Today's target is the blue (type 1) copper domain-containing protein from Hyphomicrobiales, and the binder is a minibinder of 80 residues.

The target sequence: MPVVEISQFKYNPPDLVIEVGDAVEWINRDASGHTATRIAAPTFDTGPLARNETSRAITFPSASDAAGFEYFCSPHPFMKGRIIVTLPGTNSASYSLSAATAHHEHLQSEE

The starting binder, our first template: QSKEYIIYKEIMHINKEFRKALKSGDEDLKLDAFILNDLFEDKLEEISEDKDSEMYKVLSKVYEANKKEQEKFEKKLKAQ

The two are predicted to dock like this:
Amino acid sequence: MPVVEISQFKYNPPDLVIEVGDAVEWINRDASGHTATRIAAPTFDTGPLARNETSRAITFPSASDAAGFEYFCSPHPFMKGRIIVTLPGTNSASYSLSAATAHHEHLQSEE
Amino acid sequence: QSKEYIIYKEIMHINKEFRKALKSGDEDLKLDAFILNDLFEDKLEEISEDKDSEMYKVLSKVYEANKKEQEKFEKKLKAQ
């Protein structure tokens, strides 16, 4: 299960890539309380996490676009993070941008 | 709203949290002020392309004032 660590008023990693159906937990390492809050769909909110507190697991049943699902810390909205949710297998698959571009441009190059 | 205005609002919020951290009775929360002023500097760099702007000049002065307040706090810690 992926875990996002909150430290020094930042989410670590700030951009997390997961697969559809994965769950995420946040753990706060700062003395200040923090949240992971998204008010647009799909909505979620860990609520305030005290120092060394781990959130409930939040499950992501649907893929995102490349921009991902943005979230922030409600008392500190300058703290921003993203969860990027991919279809199963794409996160572990080896994609080459060059190969994708060549396939698109040639149309004869079958994969 | 322009990207500069958004960054300005974020800097103002960071500065509010900086002052709150310095006034805290909790020493761990007071140490957050150092992190918050580093974030202030990072955001100020995002708008530094126009260093002649009045906004950049004002915010730079606030940043430098914050550094001086941090120095006072650091001296008190070392005197313990």

Nobody has made or tested any binder I describe here; the structures are computed, and so is every effect on binding.

## Candidate 1: position 10

We begin in helix 1 of the binder with p.Glu10Asp. In the template, Glu10 packs against the target's Phe78 and forms a salt bridge with the target's Lys80. The mutation keeps the negative charge but shortens the side chain.

What p.Glu10Asp produces, where the target is concerned, is tighter predicted binding. Asp10 becomes part of the template.

The new residue keeps both partners, Phe78 and Lys80. So the list of contacts doesn't explain the gain; perhaps the shorter acid simply fits better here.

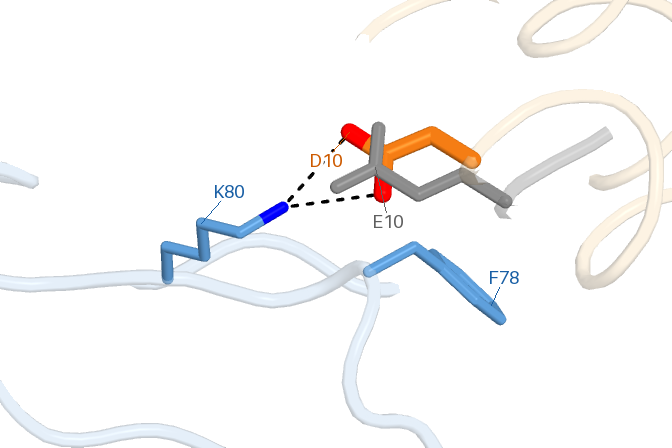
Close-up of p.Glu10Asp, with the old side chain in gray, the new one in orange, and the target's Phe78 and Lys80 in blue. Throughout, dashed lines are the polar contacts of just the one model drawn; some don't hold up in repeat predictions, and the text doesn't count them.

## Candidate 2: position 10 again

Same position, very different chemistry: p.Asp10Tyr. Asp10 now holds the salt bridge to the target's Lys80 and packs on Phe78. Tyrosine offers a large aromatic ring and a hydroxyl, but no negative charge.

Tagged p.Asp10Tyr, the binder is now predicted to bind the target less readily. We keep Asp10.

And yet Tyr10 is busy. It packs on the target's Pro77, Phe78 and Lys80, and hydrogen-bonds to Lys80. Elsewhere, the binder's Leu39 picks up packing on Phe78. The likely reason for the loss is charge: a neutral tyrosine can't replace the salt bridge to a lysine.

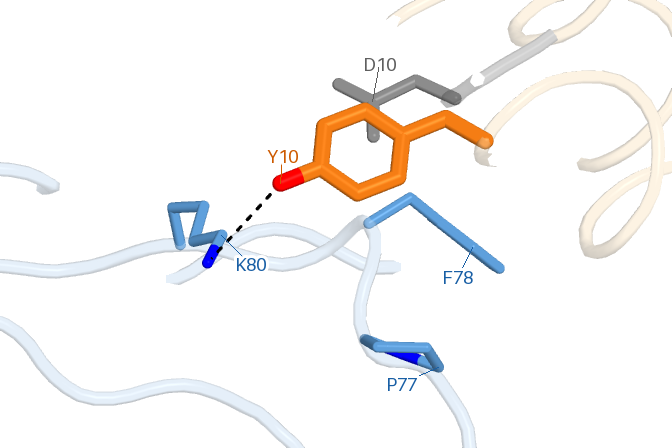
Close-up of p.Asp10Tyr, showing the old and new side chains beside the target's Pro77, Phe78 and Lys80.

## Candidate 3: position 28

Now to helix 2, and p.Asp28Ser. Asp28 makes a salt bridge with the target's Arg51. Serine is smaller, and uncharged.

The p.Asp28Ser variant is thought to leave this binder just as able to bind the target. With nothing gained, the template stays as it is.

Ser28 has only slight contact with the target's Ala31 and Arg51, so the salt bridge is gone. Over in helix 1, the binder's Glu17 gains a hydrogen bond to the target's His76, which may offset part of that loss.

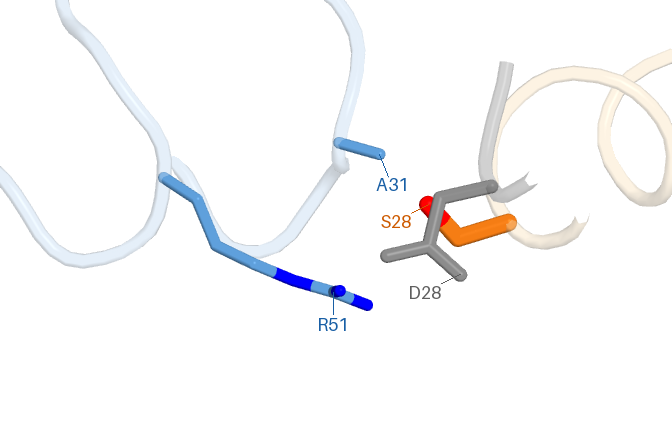
Close-up of p.Asp28Ser, with the target's Ala31 and Arg51 drawn.

## Candidate 4: position 17

Let's look at that Glu17 directly, with p.Glu17Tyr. In the template, Glu17 lies against the target's His76 and Phe78. The mutation trades an acid for an aromatic ring.

Carrying p.Glu17Tyr, the binder is probably no different a binder from the template, so Glu17 stays.

Tyr17 still packs on His76 and adds a hydrogen bond to the backbone of the target's Pro75, but its packing on Phe78 disappears. One contact gained and one lost may roughly cancel.

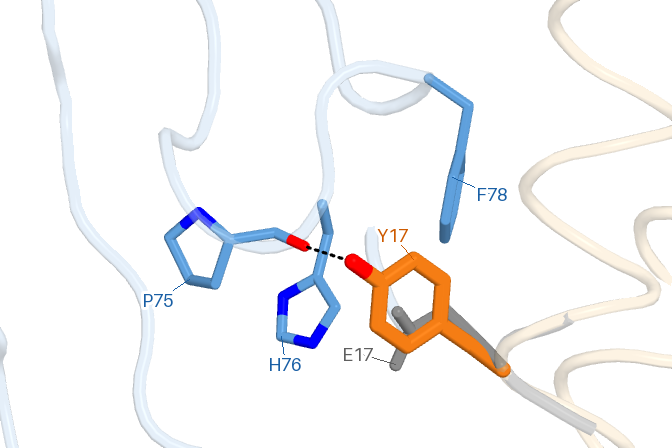
Close-up of p.Glu17Tyr, with the target's Pro75, His76 and Phe78 drawn.

## Candidate 5: position 54

Next, a residue away from the interface: p.Glu54Pro, in helix 3. Glu54 has no lasting contact with the target. Proline is an unusual guest in a helix, because its backbone nitrogen has no hydrogen to donate.

What p.Glu54Pro produces, where the target is concerned, is tighter predicted binding. Pro54 goes into the template.

Pro54 doesn't touch the target either, so the contacts can't tell us why. An effect on the binder's own fold is possible, since proline restricts the backbone.

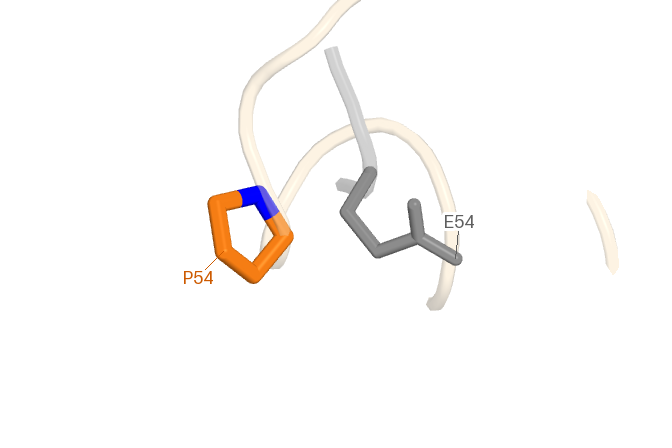
Close-up of p.Glu54Pro, where no target residue is near enough to be drawn.

## Candidate 6: positions 13 and 42

Two mutations together: p.His13Leu + p.Asp42Glu. His13, in helix 1, packs on the target's Pro77 and Phe78. Asp42, in helix 2, has no steady partner on the target. So one change makes a side chain more greasy, and the other makes an acid longer.

Tagged p.His13Leu + p.Asp42Glu, the binder is now predicted to bind the target more readily. Both mutations are carried forward.

Leu13 makes only light contact with Pro77 and Phe78. Glu42, though, forms a new salt bridge with the target's Lys10. That added charge pair is a plausible source of the gain, but the two mutations came together and we can't divide the credit.

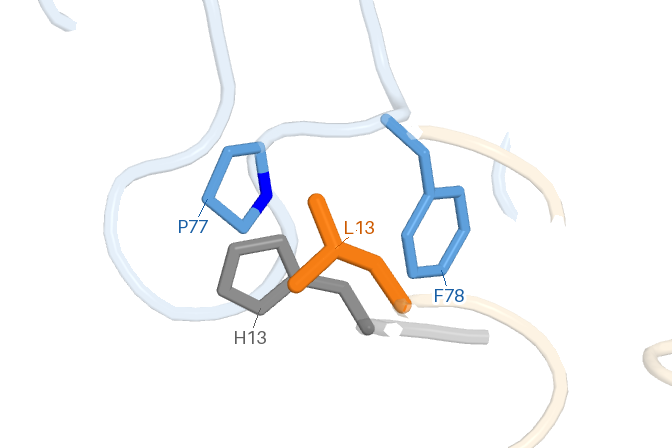
Close-up of p.His13Leu, with the target's Pro77 and Phe78 drawn.

## Candidate 7: position 42

Here we can question position 42 on its own, with p.Glu42Lys. Glu42 is the residue paired with the target's Lys10, and this mutation reverses its charge.

The p.Glu42Lys variant is thought to leave this binder less able to bind the target. Glu42 remains.

Lys42 now sits near Lys10, positive beside positive. Repulsion, along with the lost salt bridge, is the likely reason.

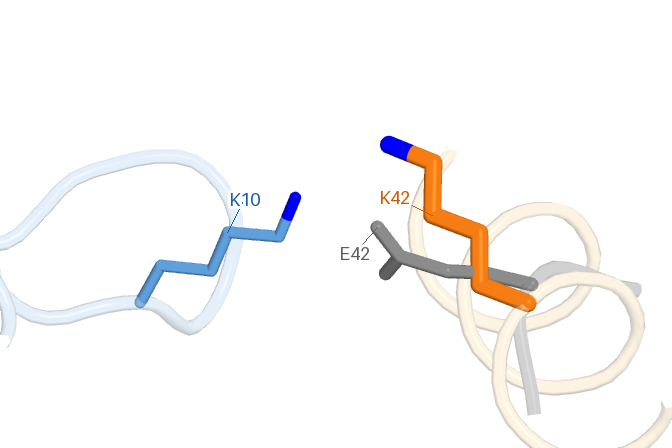
Close-up of p.Glu42Lys, with the target's Lys10 drawn.

## Candidate 8: three changes in helix 2

Now p.Ile35Leu + p.Leu39Pro + p.Glu42Arg. In the template, Ile35 packs on the target's Gln8, Leu39 packs on Phe78, and Glu42 pairs with Lys10.

Carrying p.Ile35Leu + p.Leu39Pro + p.Glu42Arg, the binder is probably a much weaker binder than the template. None of the three is kept.

The model doesn't settle on a trustworthy placement for this candidate, so there are no new contacts to interpret. A proline within helix 2 may disturb the helix, and arginine puts a positive charge where Lys10 was paired with an acid. Which change does the most harm, we can't say.

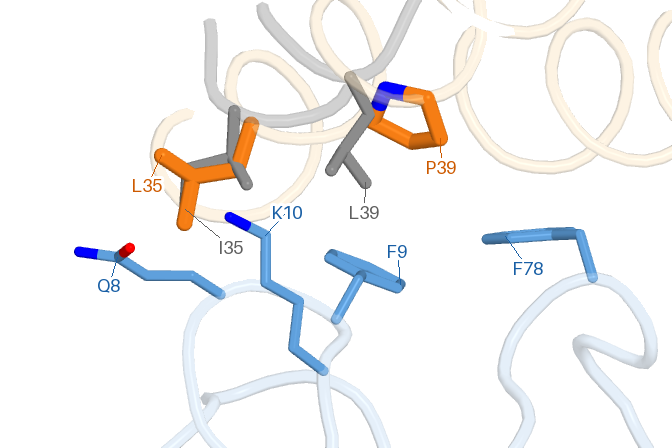
Close-up of p.Ile35Leu and p.Leu39Pro, with the target's Gln8, Phe9, Lys10 and Phe78 drawn.

## Candidate 9: position 28 again

Back to position 28, this time keeping the charge: p.Asp28Glu. Asp28 still holds its salt bridge with the target's Arg51.

What p.Asp28Glu produces, where the target is concerned, is unaltered predicted binding. Asp28 stays in the template.

Glu28 keeps the salt bridge and also packs on the target's Ala31. Serine came out level here too, so the model seems fairly indifferent to this position.

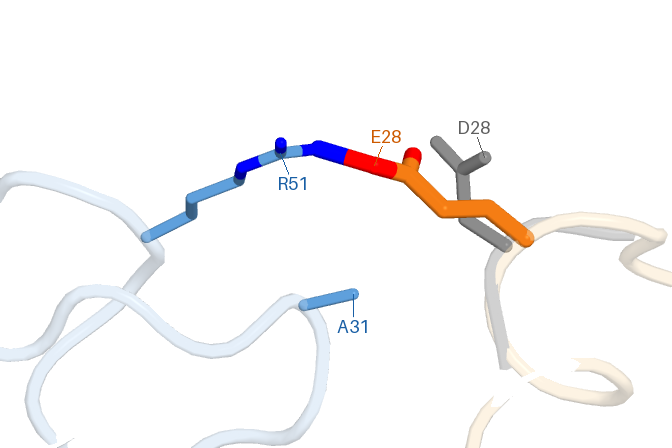
Close-up of p.Asp28Glu, with the target's Ala31 and Arg51 drawn.

## Candidate 10: positions 28 and 35

A pair in helix 2: p.Asp28Asn + p.Ile35Gln. Asp28 bridges to Arg51, and Ile35 packs on the target's Gln8. Both replacements are polar and uncharged.

Tagged p.Asp28Asn + p.Ile35Gln, the binder is now predicted to bind the target far less readily. The template is unchanged.

Asn28 only grazes Ala31 and Arg51, while Gln35 still packs on Gln8. The binder's Asp32 shifts its contacts: it packs on Ala31 and hydrogen-bonds to that residue's backbone, but lies near the target's Asp30, a like charge. Losing a greasy side chain at 35 may matter, since losing the charge at 28 was tolerated with serine. The pair itself doesn't prove it.

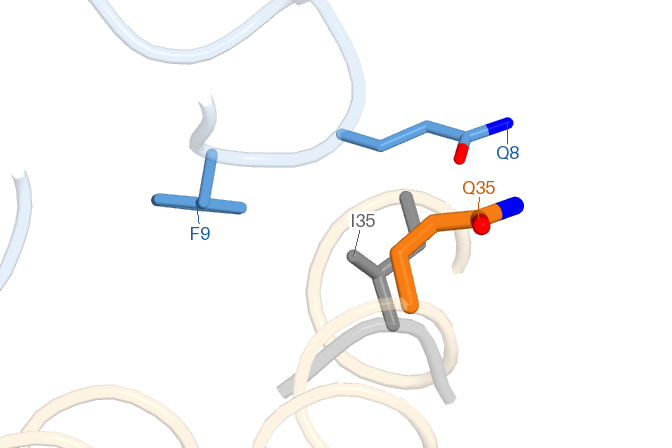
Close-up of p.Ile35Gln, with the target's Gln8 and Phe9 drawn.

## Candidate 11: position 21

In helix 1, p.Ala21Leu. Ala21 is small and has no steady contact with the target. Leucine extends further.

The p.Ala21Leu variant is thought to leave this binder better able to bind the target. Leu21 joins the template.

It reaches the target's Phe9 and Ser32, though only lightly. Meanwhile the binder's Asp32 hydrogen-bonds to Ser32, both side chain and backbone, despite lying close to Asp30. A little extra greasy surface near Phe9 may help.

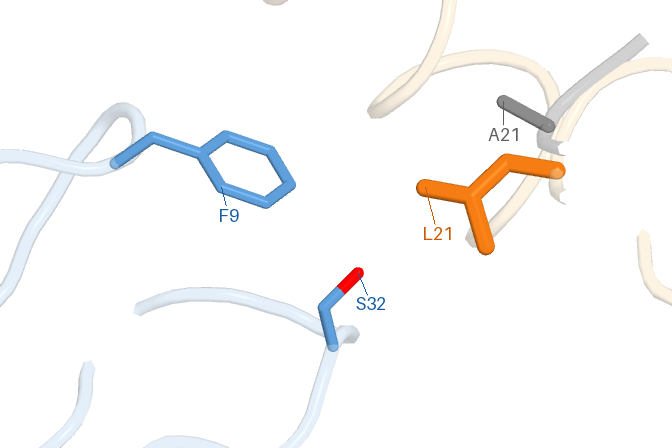
Close-up of p.Ala21Leu, with the target's Phe9 and Ser32 drawn.

## Candidate 12: three positions off the interface

Here we have p.Tyr8Gly + p.Val62Lys + p.Ala65Glu, one in helix 1 and two in helix 3. None of the old residues has a steady contact with the target.

Carrying p.Tyr8Gly + p.Val62Lys + p.Ala65Glu, the binder is probably no different a binder from the template. We leave all three out.

The new residues don't reach the target either, which fits a level result.

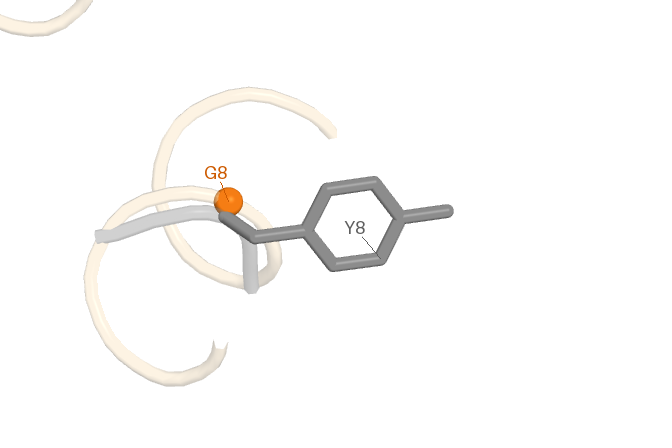
Close-up of p.Tyr8Gly, where no target residue is near enough to be drawn.

## Candidate 13: position 49

Into a loop of the binder, with p.Glu49Asp. Glu49 makes no steady contact with the target, and the mutation keeps its charge.

What p.Glu49Asp produces, where the target is concerned, is unaltered predicted binding. Glu49 stays.

Asp49 has no target partner either. A conservative swap away from the interface gives the model little to respond to.

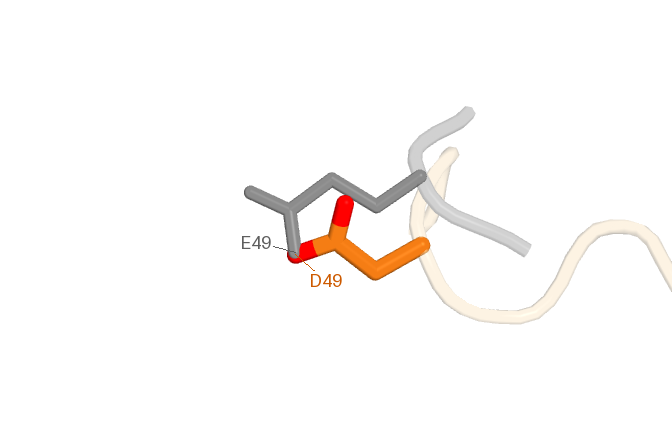
Close-up of p.Glu49Asp, where no target residue is near enough to be drawn.

## Candidate 14: positions 10, 13 and 29

Three contact residues at once: p.Asp10Tyr + p.Leu13Met + p.Leu29Met. Asp10 pairs with Lys80 and packs on Phe78. Leu13 packs on Pro77 and Phe78. Leu29, in helix 2, packs on the target's Ala31 and Ser32.

Tagged p.Asp10Tyr + p.Leu13Met + p.Leu29Met, the binder is now predicted to bind the target far less readily. The template holds.

Tyr10 packs on Phe78 but has lost Lys80. Met13 keeps both of its partners, and Met29 keeps only Ala31. The missing charge pair probably contributes, as tyrosine at 10 also did worse alone; the share of the two methionines stays unknown.

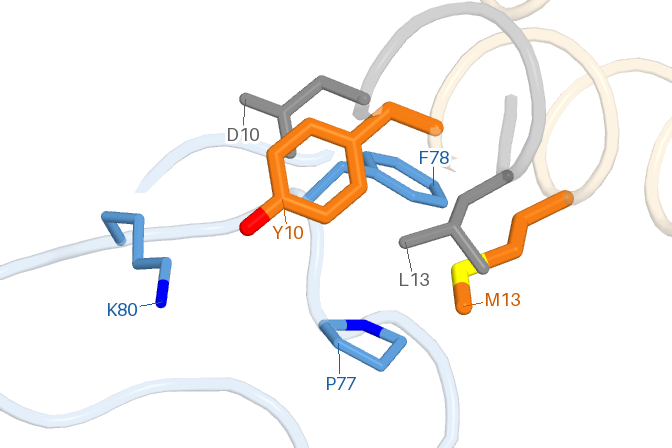
Close-up of p.Asp10Tyr and p.Leu13Met, with the target's Pro77, Phe78 and Lys80 drawn.

## Candidate 15: position 65

One mutation from that earlier trio, now alone: p.Ala65Glu, in helix 3. Ala65 has no steady contact with the target.

The p.Ala65Glu variant is thought to leave this binder just as able to bind the target. Ala65 stays.

Glu65 finds no partner on the target, so an added charge here seems to matter little.

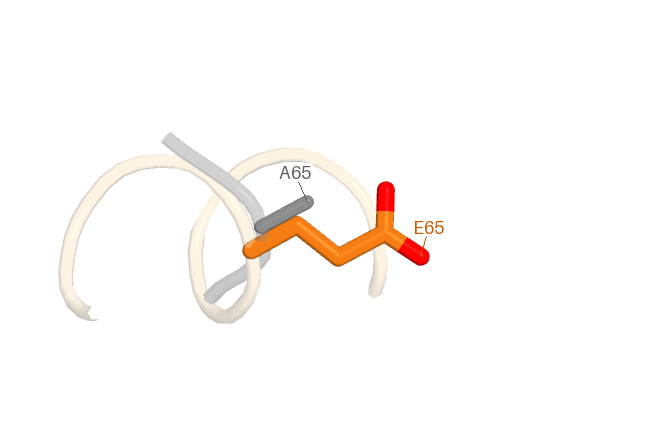
Close-up of p.Ala65Glu, where no target residue is near enough to be drawn.

## Candidate 16: positions 5, 35 and 41

Another trio: p.Tyr5Glu + p.Ile35Val + p.Glu41Lys. Tyr5, in helix 1, and Glu41, in helix 2, have no steady target contact. Ile35 packs on the target's Gln8 and Phe9.

Carrying p.Tyr5Glu + p.Ile35Val + p.Glu41Lys, the binder is probably a stronger binder than the template. All three are adopted.

Val35 packs on the same two residues, and Glu5 and Lys41 touch nothing on the target. The contacts don't explain the gain, and we can't assign it to any one of the three.

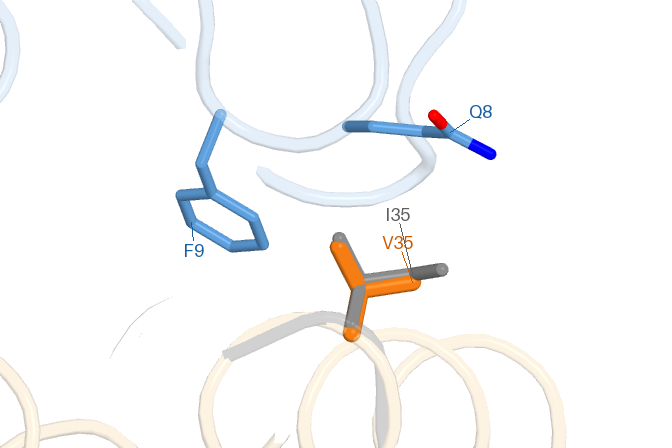
Close-up of p.Ile35Val, with the old binder laid onto the new pose and the target's Gln8 and Phe9 drawn.

## Where we end up

That last candidate is the best design overall, predicted to bind far better than the starting binder.

The final sequence: QSKEEIIYKDIMLINKEFRKLLKSGDEDLKLDAFVLNDLFKEKLEEISEDKDSPMYKVLSKVYEANKKEQEKFEKKLKAQ

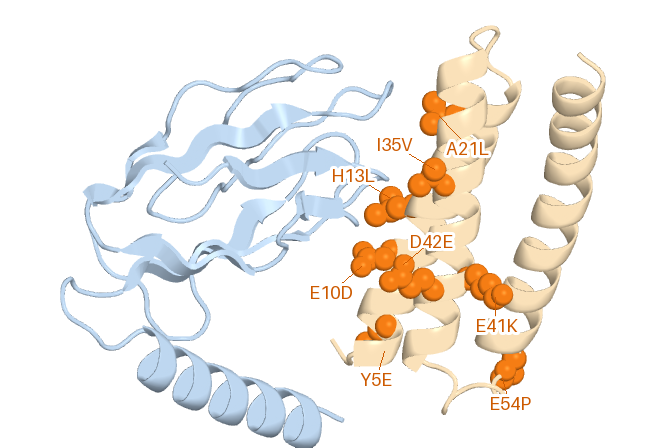
The whole final complex, with the target in pale blue, the binder in pale orange, and the side chains that differ from the start as orange spheres.

## What this target wants from a binder

The predictions favor a greasy center with acids placed to meet the target's positive charges. In the final model, Leu13, Ile14, Leu36 and Leu39 of the binder gather around the target's Phe78, with Leu36 and Val35 also reaching Phe9. Keep these positions hydrophobic. At 35, valine is acceptable, while glutamine appeared only in a pair that fared much worse.

Position 10 wants a short acid facing Lys80: aspartate is favored over glutamate, and tyrosine does worse. Position 42 wants glutamate facing Lys10, and lysine is best avoided there. Position 28 is more forgiving: aspartate, glutamate and serine come out level, even though serine gives up the salt bridge to Arg51. Position 17 accepts glutamate or tyrosine against His76. At 21, leucine is favored over alanine.

Be wary of proline at 39, though it was only tried alongside other changes. Proline at 54, away from the interface, is favored, so residues that never touch the target can still matter to the prediction, even when the contacts don't show us why.